# Shaping an antibody against nucleoid-associated protein E6G12_08755

The target is nucleoid-associated protein E6G12_08755, from an Actinomycetes bacterium: MSSFDMERLMQQAAQMQDQVQRMQDEAAQETAQSSVGGGLVKVTANGAGDVVAIEISPDAIDPDDPEALADLVLAGVNEALRSARVAVEAKAQQMLGDMGLGGLGLPGLGE

The starting binder is an antibody Fv: VH: EVQLVESGGGLVQPGGSLRLSCAASEFTFSDKVLSWVRQAPGKGLEWVSVIGGYDSTDYADSVKGRFTISRDSSKNTLYLQMNSLRAEDTAVYYCARLDIRELALYWGQGTLVTVSS VL: DIQMTQPPSPLFASVGDRVTITCRASQSVIYFLAWYQQKPGKAPKLLIYKASNLQSGVPSRFSGSGSETEFTLTISSLQPDDFATYYCQQNLLVPLTFGQGTKVEIK

In silico complex, binder last:
């Protein structure tokens, strides 16, 4: 293998690594929304693990049972984060497919 | 006790359309969580759609893209627009309100939709 | 989606029997579970809300228990009016899924 062939191979590897990093950054921006209590609470999360919005209908507020609202919000947060992880994994698989790398299943992209 | 009355059911051919209505006599529908649930003859209950706060909507996968839930606050009426109907959509369709304190459904009487040649 | 599983129908029982109907969720619904009774040609009727709270006007022979993923509807002494189909439903997460129903029939 010539030094020219080795240098070309190293450039291709660096370009692939850059594409993977951009894919990871784009996937982290994927959002998912949960709906609890039939729409009384909606939570939006992203692939970076941030809760970015909580929407509470005034109809979800029962002063005689604040624990029920807390339970809805907790469930909404957990489901939105779970769904965002699934969306990140799906986006990563699509992007790997577009690069001809489908089936590698890069685990760090789904977390 | 809340009283919900569905209307608009009937016989329709496959590929046809039908619009169901639901009216309430004892409360306004604005800012309420309202749902459609269906039951095929001899079968169990299947959730169809829900409309919640700020008219946020969700649908069962089996009807997504074909059915549209909406409400008209000025007429105090809930609607289900059903397009591209299939034989599998044959069912009694119930209007229901999700009570905030109980987090459970109060049901209308149902209206029959039959999709058949 | 949260799958709700009830035991196979029918459940045969006699007047006076203690009847239990179970409902299992594929993931926790905390206590956001309702039980409905349905008789032929009628709309479902709410029996139990939030897993264990008896709806007003429902006979005290009905009770609900459980949390998270395992729930039970109990009829302490079956009456002739109780031969019907019973559904559980989770109201935590959309889609608001139902169990397949358990029909209680005369033995």
């Amino acid at each position: 293998m010539s030094s020219f062939d080795m240098e070309r191979l190293m450039q291709q590897a660096a370009q692939m690594q850059d594409q993977v990093q951009r894919m990871q950054d784009e996937a982290a921006q994927e959002t998912a929304q949960s709906s609890v209590g039939g729409g009384l609470v909606k939570v939006t999360a992203n692939g970076a693990g941030d809760v970015v919005a909580i929407e509470i209908s005034p109809d979800a507020i029962d002063p005689d049972d604040p624990e029920a609202l807390a339970d809805l919000v907790l469930a909404g947060v957990n489901e939105a984060l779970r769904s965002a992880r699934v969306a990140v994994e799906a986006k990563a698989q699509q992007m790997l497919g577009d690069m001809g790398l489908g089936g590698l299943g890069l685990p760090g992209l789904g977390e | 006790e809340v009283q919900l009355v569905e209307s608009g059911g009937g016989l329709v051919q496959p590929g046809g359309s039908l619009r169901l209505s639901c009216a309430a006599s004892e409360f306004t529908f604005s800012d309420k969580v309202l749902s459609w649930v269906r039951q095929a003859p001899g079968k169990g209950l299947e959730w169809v759609s829900v409309i919640g706060g700020y008219d946020s909507t969700d649908y069962a996968d089996s009807v997504k893209g074909r059915f549209t839930i909406s409400r008209d606050s000025s007429k105090n009426t809930l609607y289900l627009q059903m397009n591209s109907l299939r034989a599998e959509d044959t069912a009694v369709y119930y209007c229901a309100r999700l009570d905030i304190r109980e987090l459970a459904l109060y049901w209308g009487q149902g209206t029959l939709v039959t999709v058949s040649s | 989606d949260i799958q709700m599983t009830q035991p196979p129908s029918p459940l045969f029982a006699s007047v006076g029997d203690r009847v239990t109907i179970t409902c299992r969720a594929s993931q926790s619904v905390i206590y956001f579970l309702a039980w409905y009774q349905q008789k032929p040609g009628k709309a479902p009727k709410l029996l139990i809300y939030k897993a264990s709270n008896l709806q007003s006007g429902v006979p005290s022979r009905f009770s609900g228990s459980g949390s998270e993923t395992e729930f039970t509807l109990t009829i302490s002494s079956l009456q002739p009016d109780d031969f019907a189909t019973y559904y559980c439903q989770q109201n935590l997460l959309v889609p608001l899924t139902f169990g397949q129903g358990t029909k209680v029939e005369i033995k």

The site centers on the target's G37–G38–G39 loop, flanked by strand residues S35, V36, L40 and K42. Nearby, the target offers helical L72 and A75 as nonpolar surface, along with acidic D59, D62, D64, D65, D71 and E79. Both antibody chains start out touching the glycine loop, with the heavy chain reaching toward target K42 and D62, and the light chain lying against the helix that carries target L72.

Numbering is sequential along each chain and follows no antibody convention. Nothing here is measured: all structures and outcomes are predictions. Each step modifies the running best and is compared with it.

## 1. What do heavy-chain L98→Q and L103→R do alongside light-chain L93→P?

Predicted binding is reduced, so the starting design stays. Beforehand, heavy-chain L98 grazes target G37 and G38, heavy-chain L103 grazes target L40, and light-chain L93 rests against target V36 and E79. The variant cannot be placed reliably on the target, so its contacts are unknown. Polar groups near the loop or a proline's backbone constraints might be responsible, but the substitutions cannot be judged separately.

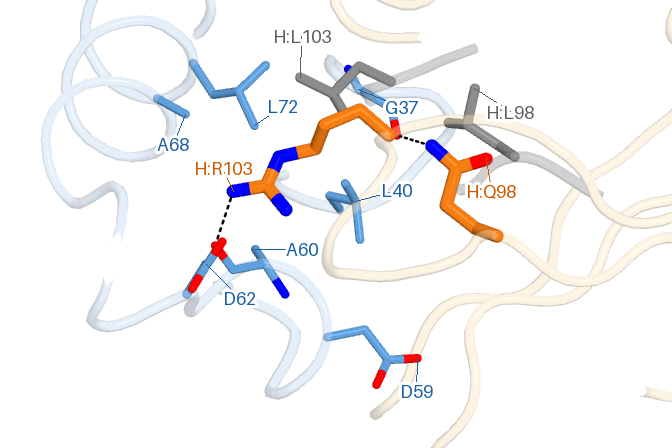
Heavy-chain L103→R and L98→Q are shown near target G37, L40 and L72, with old side chains in gray, new ones in orange and target residues in blue. In every panel, a dashed line is a polar contact in that particular model; a bond that most other predictions lack is treated as absent in the text.

## 2. How does heavy-chain R101→I fare?

It is predicted to weaken binding and is dropped. The arginine, in CDR-H3, forms salt bridges with target D62 and D64, whereas isoleucine merely leans on D62. The likely cost is the loss of a positive charge that complements this acidic loop.

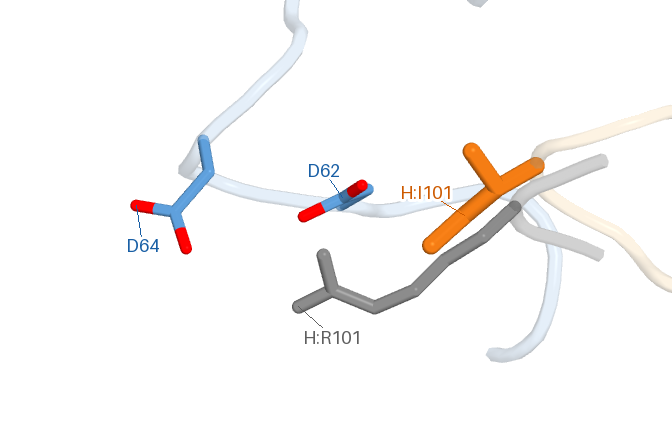
Heavy-chain R101→I is shown with target D62 and D64.

## 3. What comes of heavy-chain I100→P?

Predicted binding is improved, and the proline joins the running best. In CDR-H3, isoleucine lies against target D59 and A60, while proline meets D59 and the nonpolar L40. Heavy-chain L98 also settles onto target L40, and heavy-chain K32 gains a salt bridge to target D59, although heavy-chain V50 leaves target G38. The ring may hold the antibody loop in a shape that suits this surface.

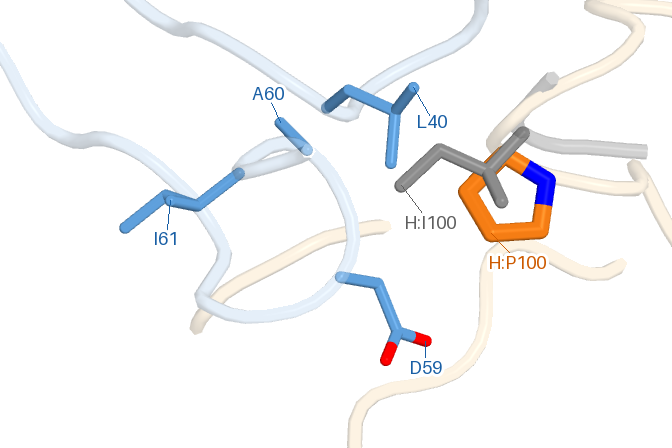
Heavy-chain I100→P appears beside target L40, D59, A60 and I61.

## 4. What is the effect of heavy-chain V33→I?

Predicted binding is essentially unchanged, so valine stays. This CDR-H1 valine contacts target G39 and L40, and isoleucine keeps only L40. Elsewhere, heavy-chain D58 gains a hydrogen bond to target S35, while the salt bridges from heavy-chain K32 to target D59 and light-chain K50 to target D65 disappear. Such gains and losses may roughly cancel.

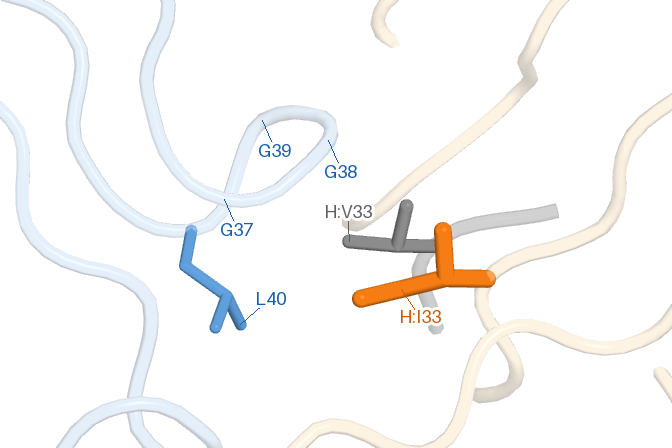
Heavy-chain V33→I is drawn with target G37, G38, G39 and L40.

## 5. How do heavy-chain D58→E and L103→M combine with light-chain L92→A?

The combination is inferior by the score and is set aside. Heavy-chain position 58 loses its faint touch on target S35, and heavy-chain position 103 keeps target L72 but leaves L40. Light-chain A92 preserves the backbone hydrogen bond to target G37 but lacks leucine's reach to target A75.

Despite some new contacts elsewhere, light-chain L93, V94 and L96 lose packing on target V36, S35 and G38, respectively. A looser CDR-L3 is a plausible cause, though no single substitution can be blamed.

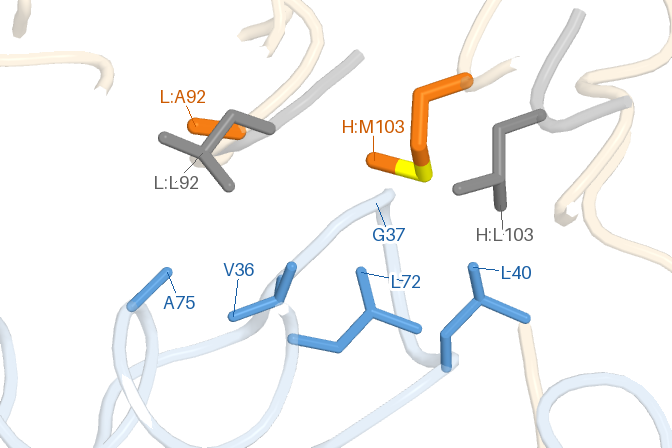
Light-chain L92→A and heavy-chain L103→M are shown with target V36, G37, L40, L72 and A75.

## 6. What happens with heavy-chain D31→G?

The design is about level by the score, and the substitution is not kept. Aspartate and glycine alike only skim target S57 and D59, suggesting that this CDR-H1 position is peripheral. A new hydrogen bond from light-chain N91 to the backbone of target G38 brings no evident benefit.

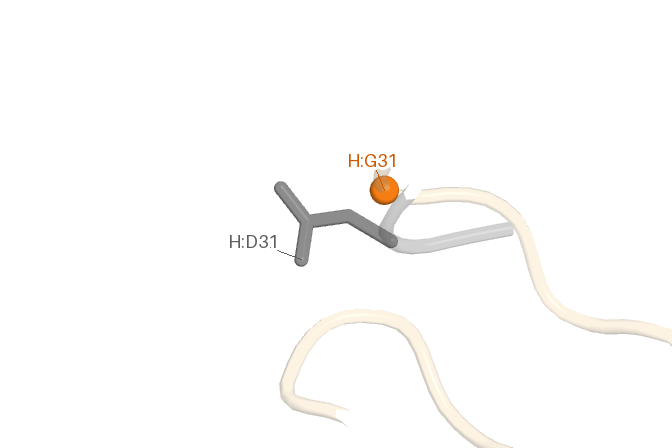
Heavy-chain D31→G is shown with no target residue close enough to draw.

## 7. Where do heavy-chain V33→I, Y54→R and P100→L lead?

Together they are predicted to diminish binding, and none is retained. Heavy-chain I33 again keeps target L40 without G39, and heavy-chain position 54 shifts its marginal contact from target E55 and I56 to P58. Heavy-chain L100 meets target L40 and D59 as proline does, but the supporting contacts gained in step 3 vanish, as does heavy-chain R101's packing on target D62. That fits a role for proline in shaping the loop, although this step does not isolate it.

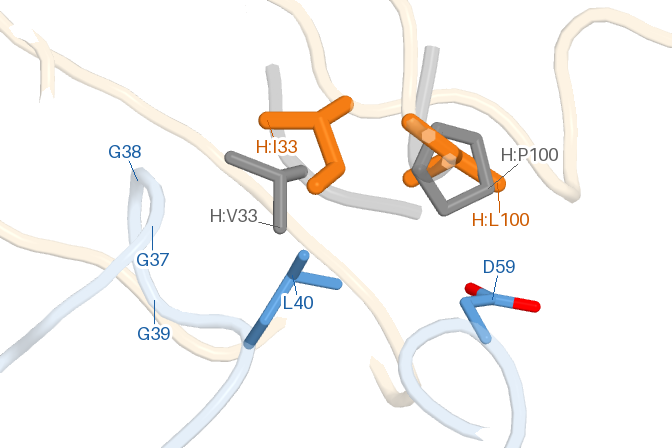
Heavy-chain V33→I and P100→L appear with target G38, G39, L40 and D59.

## 8. What does heavy-chain V33→M do?

It is predicted to strengthen binding and is carried forward. Where valine contacts target G39 and L40, methionine contacts G38 and L40. Glycine has no side chain to shield its backbone, and flexible methionine may fit closely against it.

Light-chain I30 also gains contact with target D71. Several other shifts, including the bond gained from heavy-chain D58 to target S35, also occur in the neutral step 4, so they are unlikely to explain the gain alone.

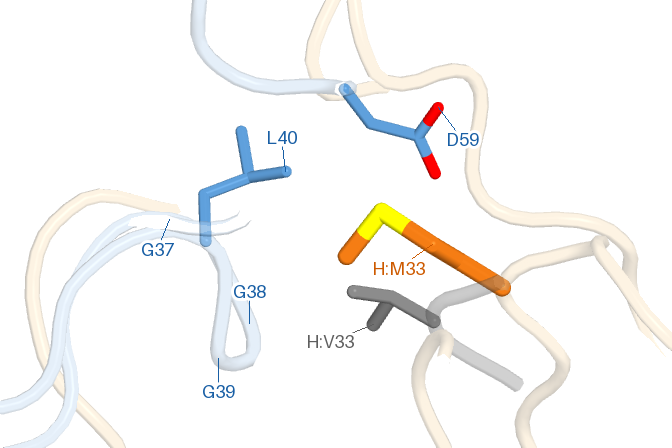
Heavy-chain V33→M is drawn beside target G37, G38, G39, L40 and D59.

## 9. What follows from heavy-chain D58→Q and P100→M with light-chain L92→V?

Predicted binding is sharply reduced, and the running best stands. In that design, heavy-chain D58 hydrogen-bonds to target S35 and pairs with the charge of target K42. Heavy-chain P100 sits against target L40 and D59, while light-chain L92 touches target V36 and A75 and bonds to the G37 backbone. The variant yields no trustworthy arrangement to inspect. Disturbing several well-connected positions at once may be too much, but their shares are unknown.

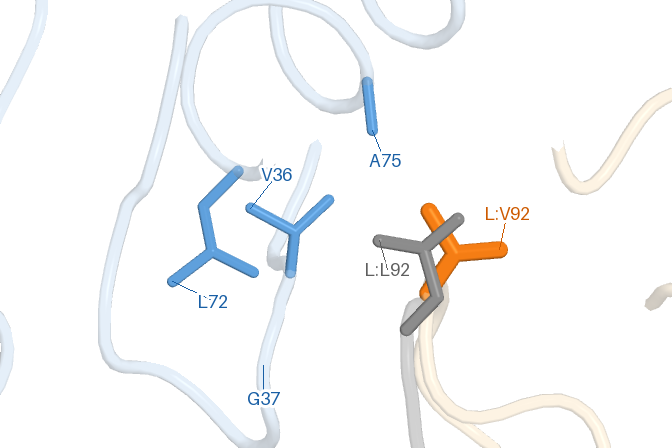
Light-chain L92→V is shown with target V36, G37, L72 and A75.

## 10. How does heavy-chain S56→G compare?

Predicted binding stays about the same, and serine remains. Its hydrogen bond to target K42 gives way to a glancing contact with glycine. The bond may be dispensable because heavy-chain T57 and D58, its CDR-H2 neighbors, also engage that lysine.

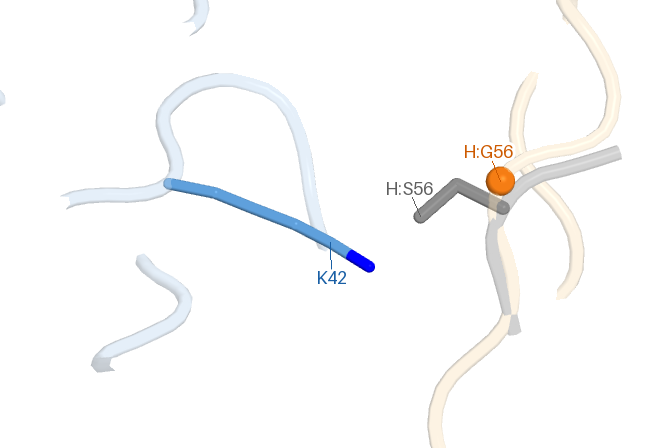
Heavy-chain S56→G appears next to target K42.

## 11. What results from heavy-chain T57→V and L103→Y with light-chain N91→T?

The set is predicted to boost binding, and all three enter the running best. Heavy-chain position 57 keeps its backbone hydrogen bond to target K42, and light-chain position 91 still just brushes target G37 and G38. Heavy-chain position 103 moves from target G37 to L40, and heavy-chain V50 regains target G38, while light-chain L92 leaves target V36. An aromatic ring against leucine is an appealing explanation, but the credit belongs to the group.

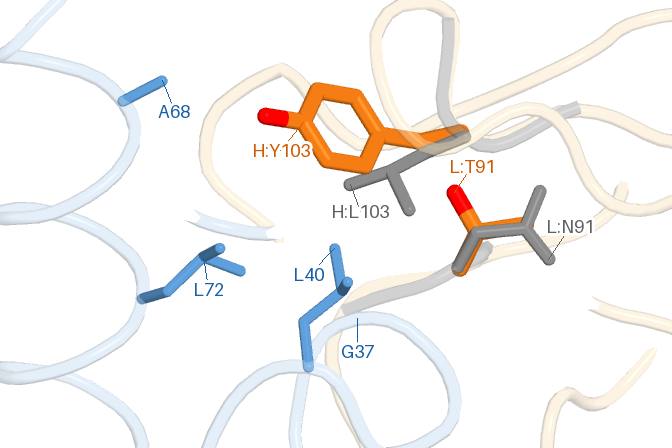
Heavy-chain L103→Y and light-chain N91→T are drawn with target G37, L40, A68 and L72.

## 12. How do heavy-chain V50→Q and R101→K fare with light-chain F32→D?

The variant is far inferior by the score and is discarded. Heavy-chain R101 forms a salt bridge with target D62 and hydrogen-bonds to the backbone of target D59 and I61, whereas lysine scarcely reaches D62. Light-chain F32 covers target D71 and L72, but aspartate only grazes L72 and brings negative charge toward an acidic surface. Heavy-chain Q50 adds a hydrogen bond to the backbone of target G38.

Lysine may be unable to mimic arginine's broad array of hydrogen-bond donors, though any of these substitutions could contribute.

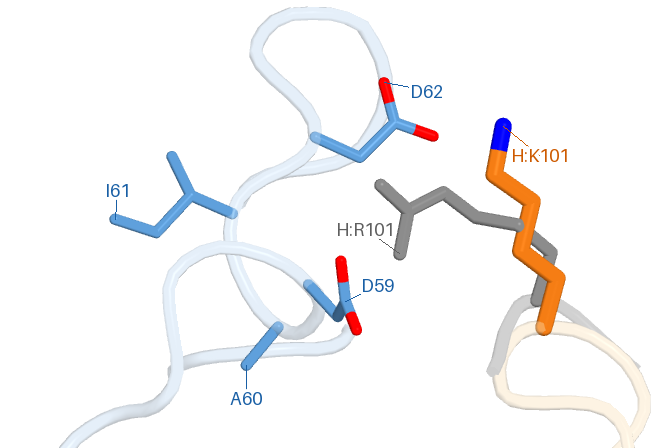
Heavy-chain R101→K is shown with target D59, A60, I61 and D62.

## 13. What comes of light-chain F32→I?

Predicted binding is roughly unchanged, so phenylalanine stays in CDR-L1. Its packing against target D71 and L72 dwindles to a light touch on L72, and light-chain K50 loses its salt bridge to target D65. In possible compensation, heavy-chain Y103 reaches target L72 and light-chain T91 makes a backbone hydrogen bond with target G37.

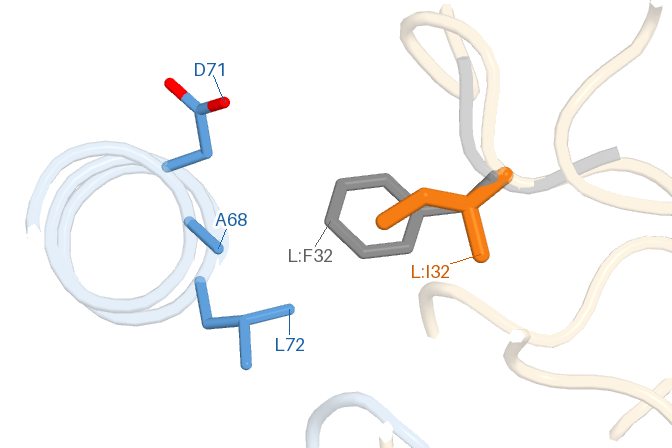
Light-chain F32→I appears with target A68, D71 and L72.

## 14. What is the effect of heavy-chain M33→S?

The two designs are comparable by the score, and methionine is retained. Serine keeps contact with target L40 and replaces methionine's packing on target G38 with a hydrogen bond to its backbone. Nearby contacts reshuffle: heavy-chain K32 regains target D59 and heavy-chain G53 bonds to target G39, while heavy-chain S56 releases target K42. Engaging target G38, by either chemistry, may matter more here than size.

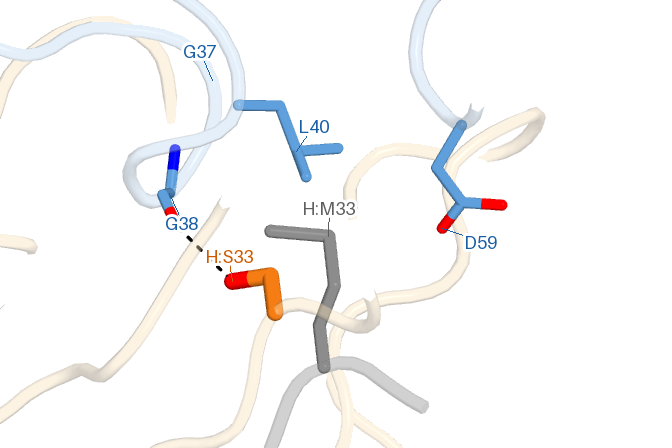
Heavy-chain M33→S is drawn with target G37, G38, L40 and D59.

## 15. What does heavy-chain V50→Q do by itself?

It is predicted to diminish binding, so valine stays in CDR-H2. Both residues rest on target G38, and glutamine adds a hydrogen bond to its backbone. Heavy-chain L98 gains contact there too, so the contacts do not explain the result. Burying a larger, polar amide may cost more than the bond returns.

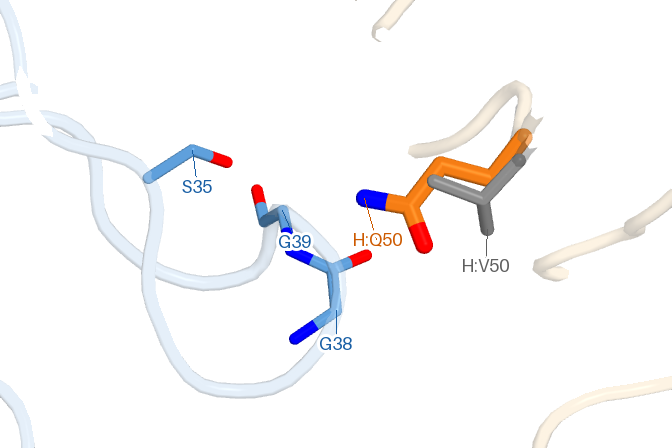
Heavy-chain V50→Q is shown beside target S35, G38 and G39.

## 16. What happens with light-chain F32→R?

Predicted binding is reduced, and phenylalanine is kept. Arginine retains the contact with target L72 but loses D71, forming no salt bridge despite their opposite charges. Light-chain Y31 also loses its hydrogen bond to target D71, and light-chain K50 its bridge to target D65. Since that bridge also disappears with the tolerated isoleucine, the lost hydrogen bond or a poorly accommodated charge is the likelier cause.

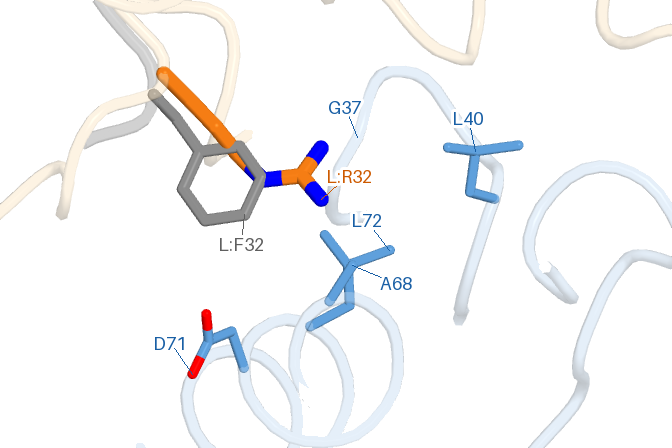
Light-chain F32→R appears with target G37, L40, A68, D71 and L72.

## What this target wants from a binder

The overall best is the design from step 11: VH: EVQLVESGGGLVQPGGSLRLSCAASEFTFSDKMLSWVRQAPGKGLEWVSVIGGYDSVDYADSVKGRFTISRDSSKNTLYLQMNSLRAEDTAVYYCARLDPREYALYWGQGTLVTVSS VL: DIQMTQPPSPLFASVGDRVTITCRASQSVIYFLAWYQQKPGKAPKLLIYKASNLQSGVPSRFSGSGSETEFTLTISSLQPDDFATYYCQQTLLVPLTFGQGTKVEIK

It carries heavy-chain V33→M, T57→V, I100→P and L103→Y, plus light-chain N91→T. It is far superior to the start by the score, and its interface is modelled with confidence.

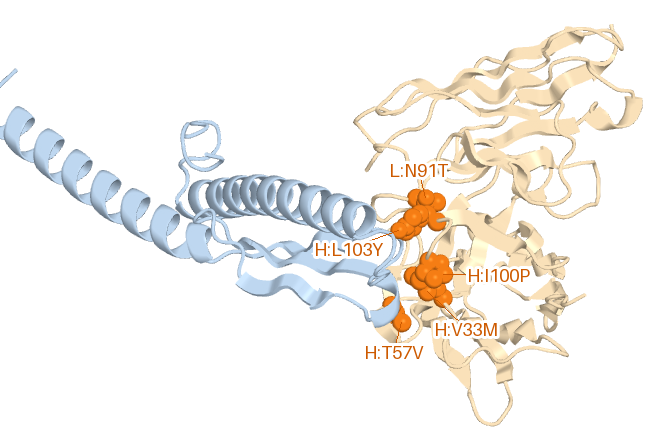
The whole final complex is shown with the target in pale blue, the binder in pale orange and side chains that differ from the start as orange spheres.

The predictions favor close, mostly nonpolar packing around the target's glycine loop and L40. Heavy-chain P100 and M33 each help as single substitutions, although serine later does about as well as methionine. Heavy-chain position 50 prefers compact valine to glutamine, and heavy-chain Y103 is supported only as part of a set.

Around that center, the models favor well-placed polar groups, most clearly heavy-chain R101 against target D62 and the nearby backbone. Heavy-chain D58 engages target S35 and K42, and light-chain Y31 bonds to target D71. Light-chain L92 and V94 add nonpolar packing and backbone bonds to target G37 and S35. Of these residues, only the arginine is tested alone. At light-chain position 32, by target L72, either phenylalanine or isoleucine serves.

The predictions argue against giving up heavy-chain R101, placing a charge at light-chain position 32, or trading heavy-chain V50 for an extra hydrogen bond. Combinations that replace heavy-chain D58 or P100, or light-chain L92 or L93, also fare poorly, whereas heavy-chain positions 31 and 56 tolerate even glycine.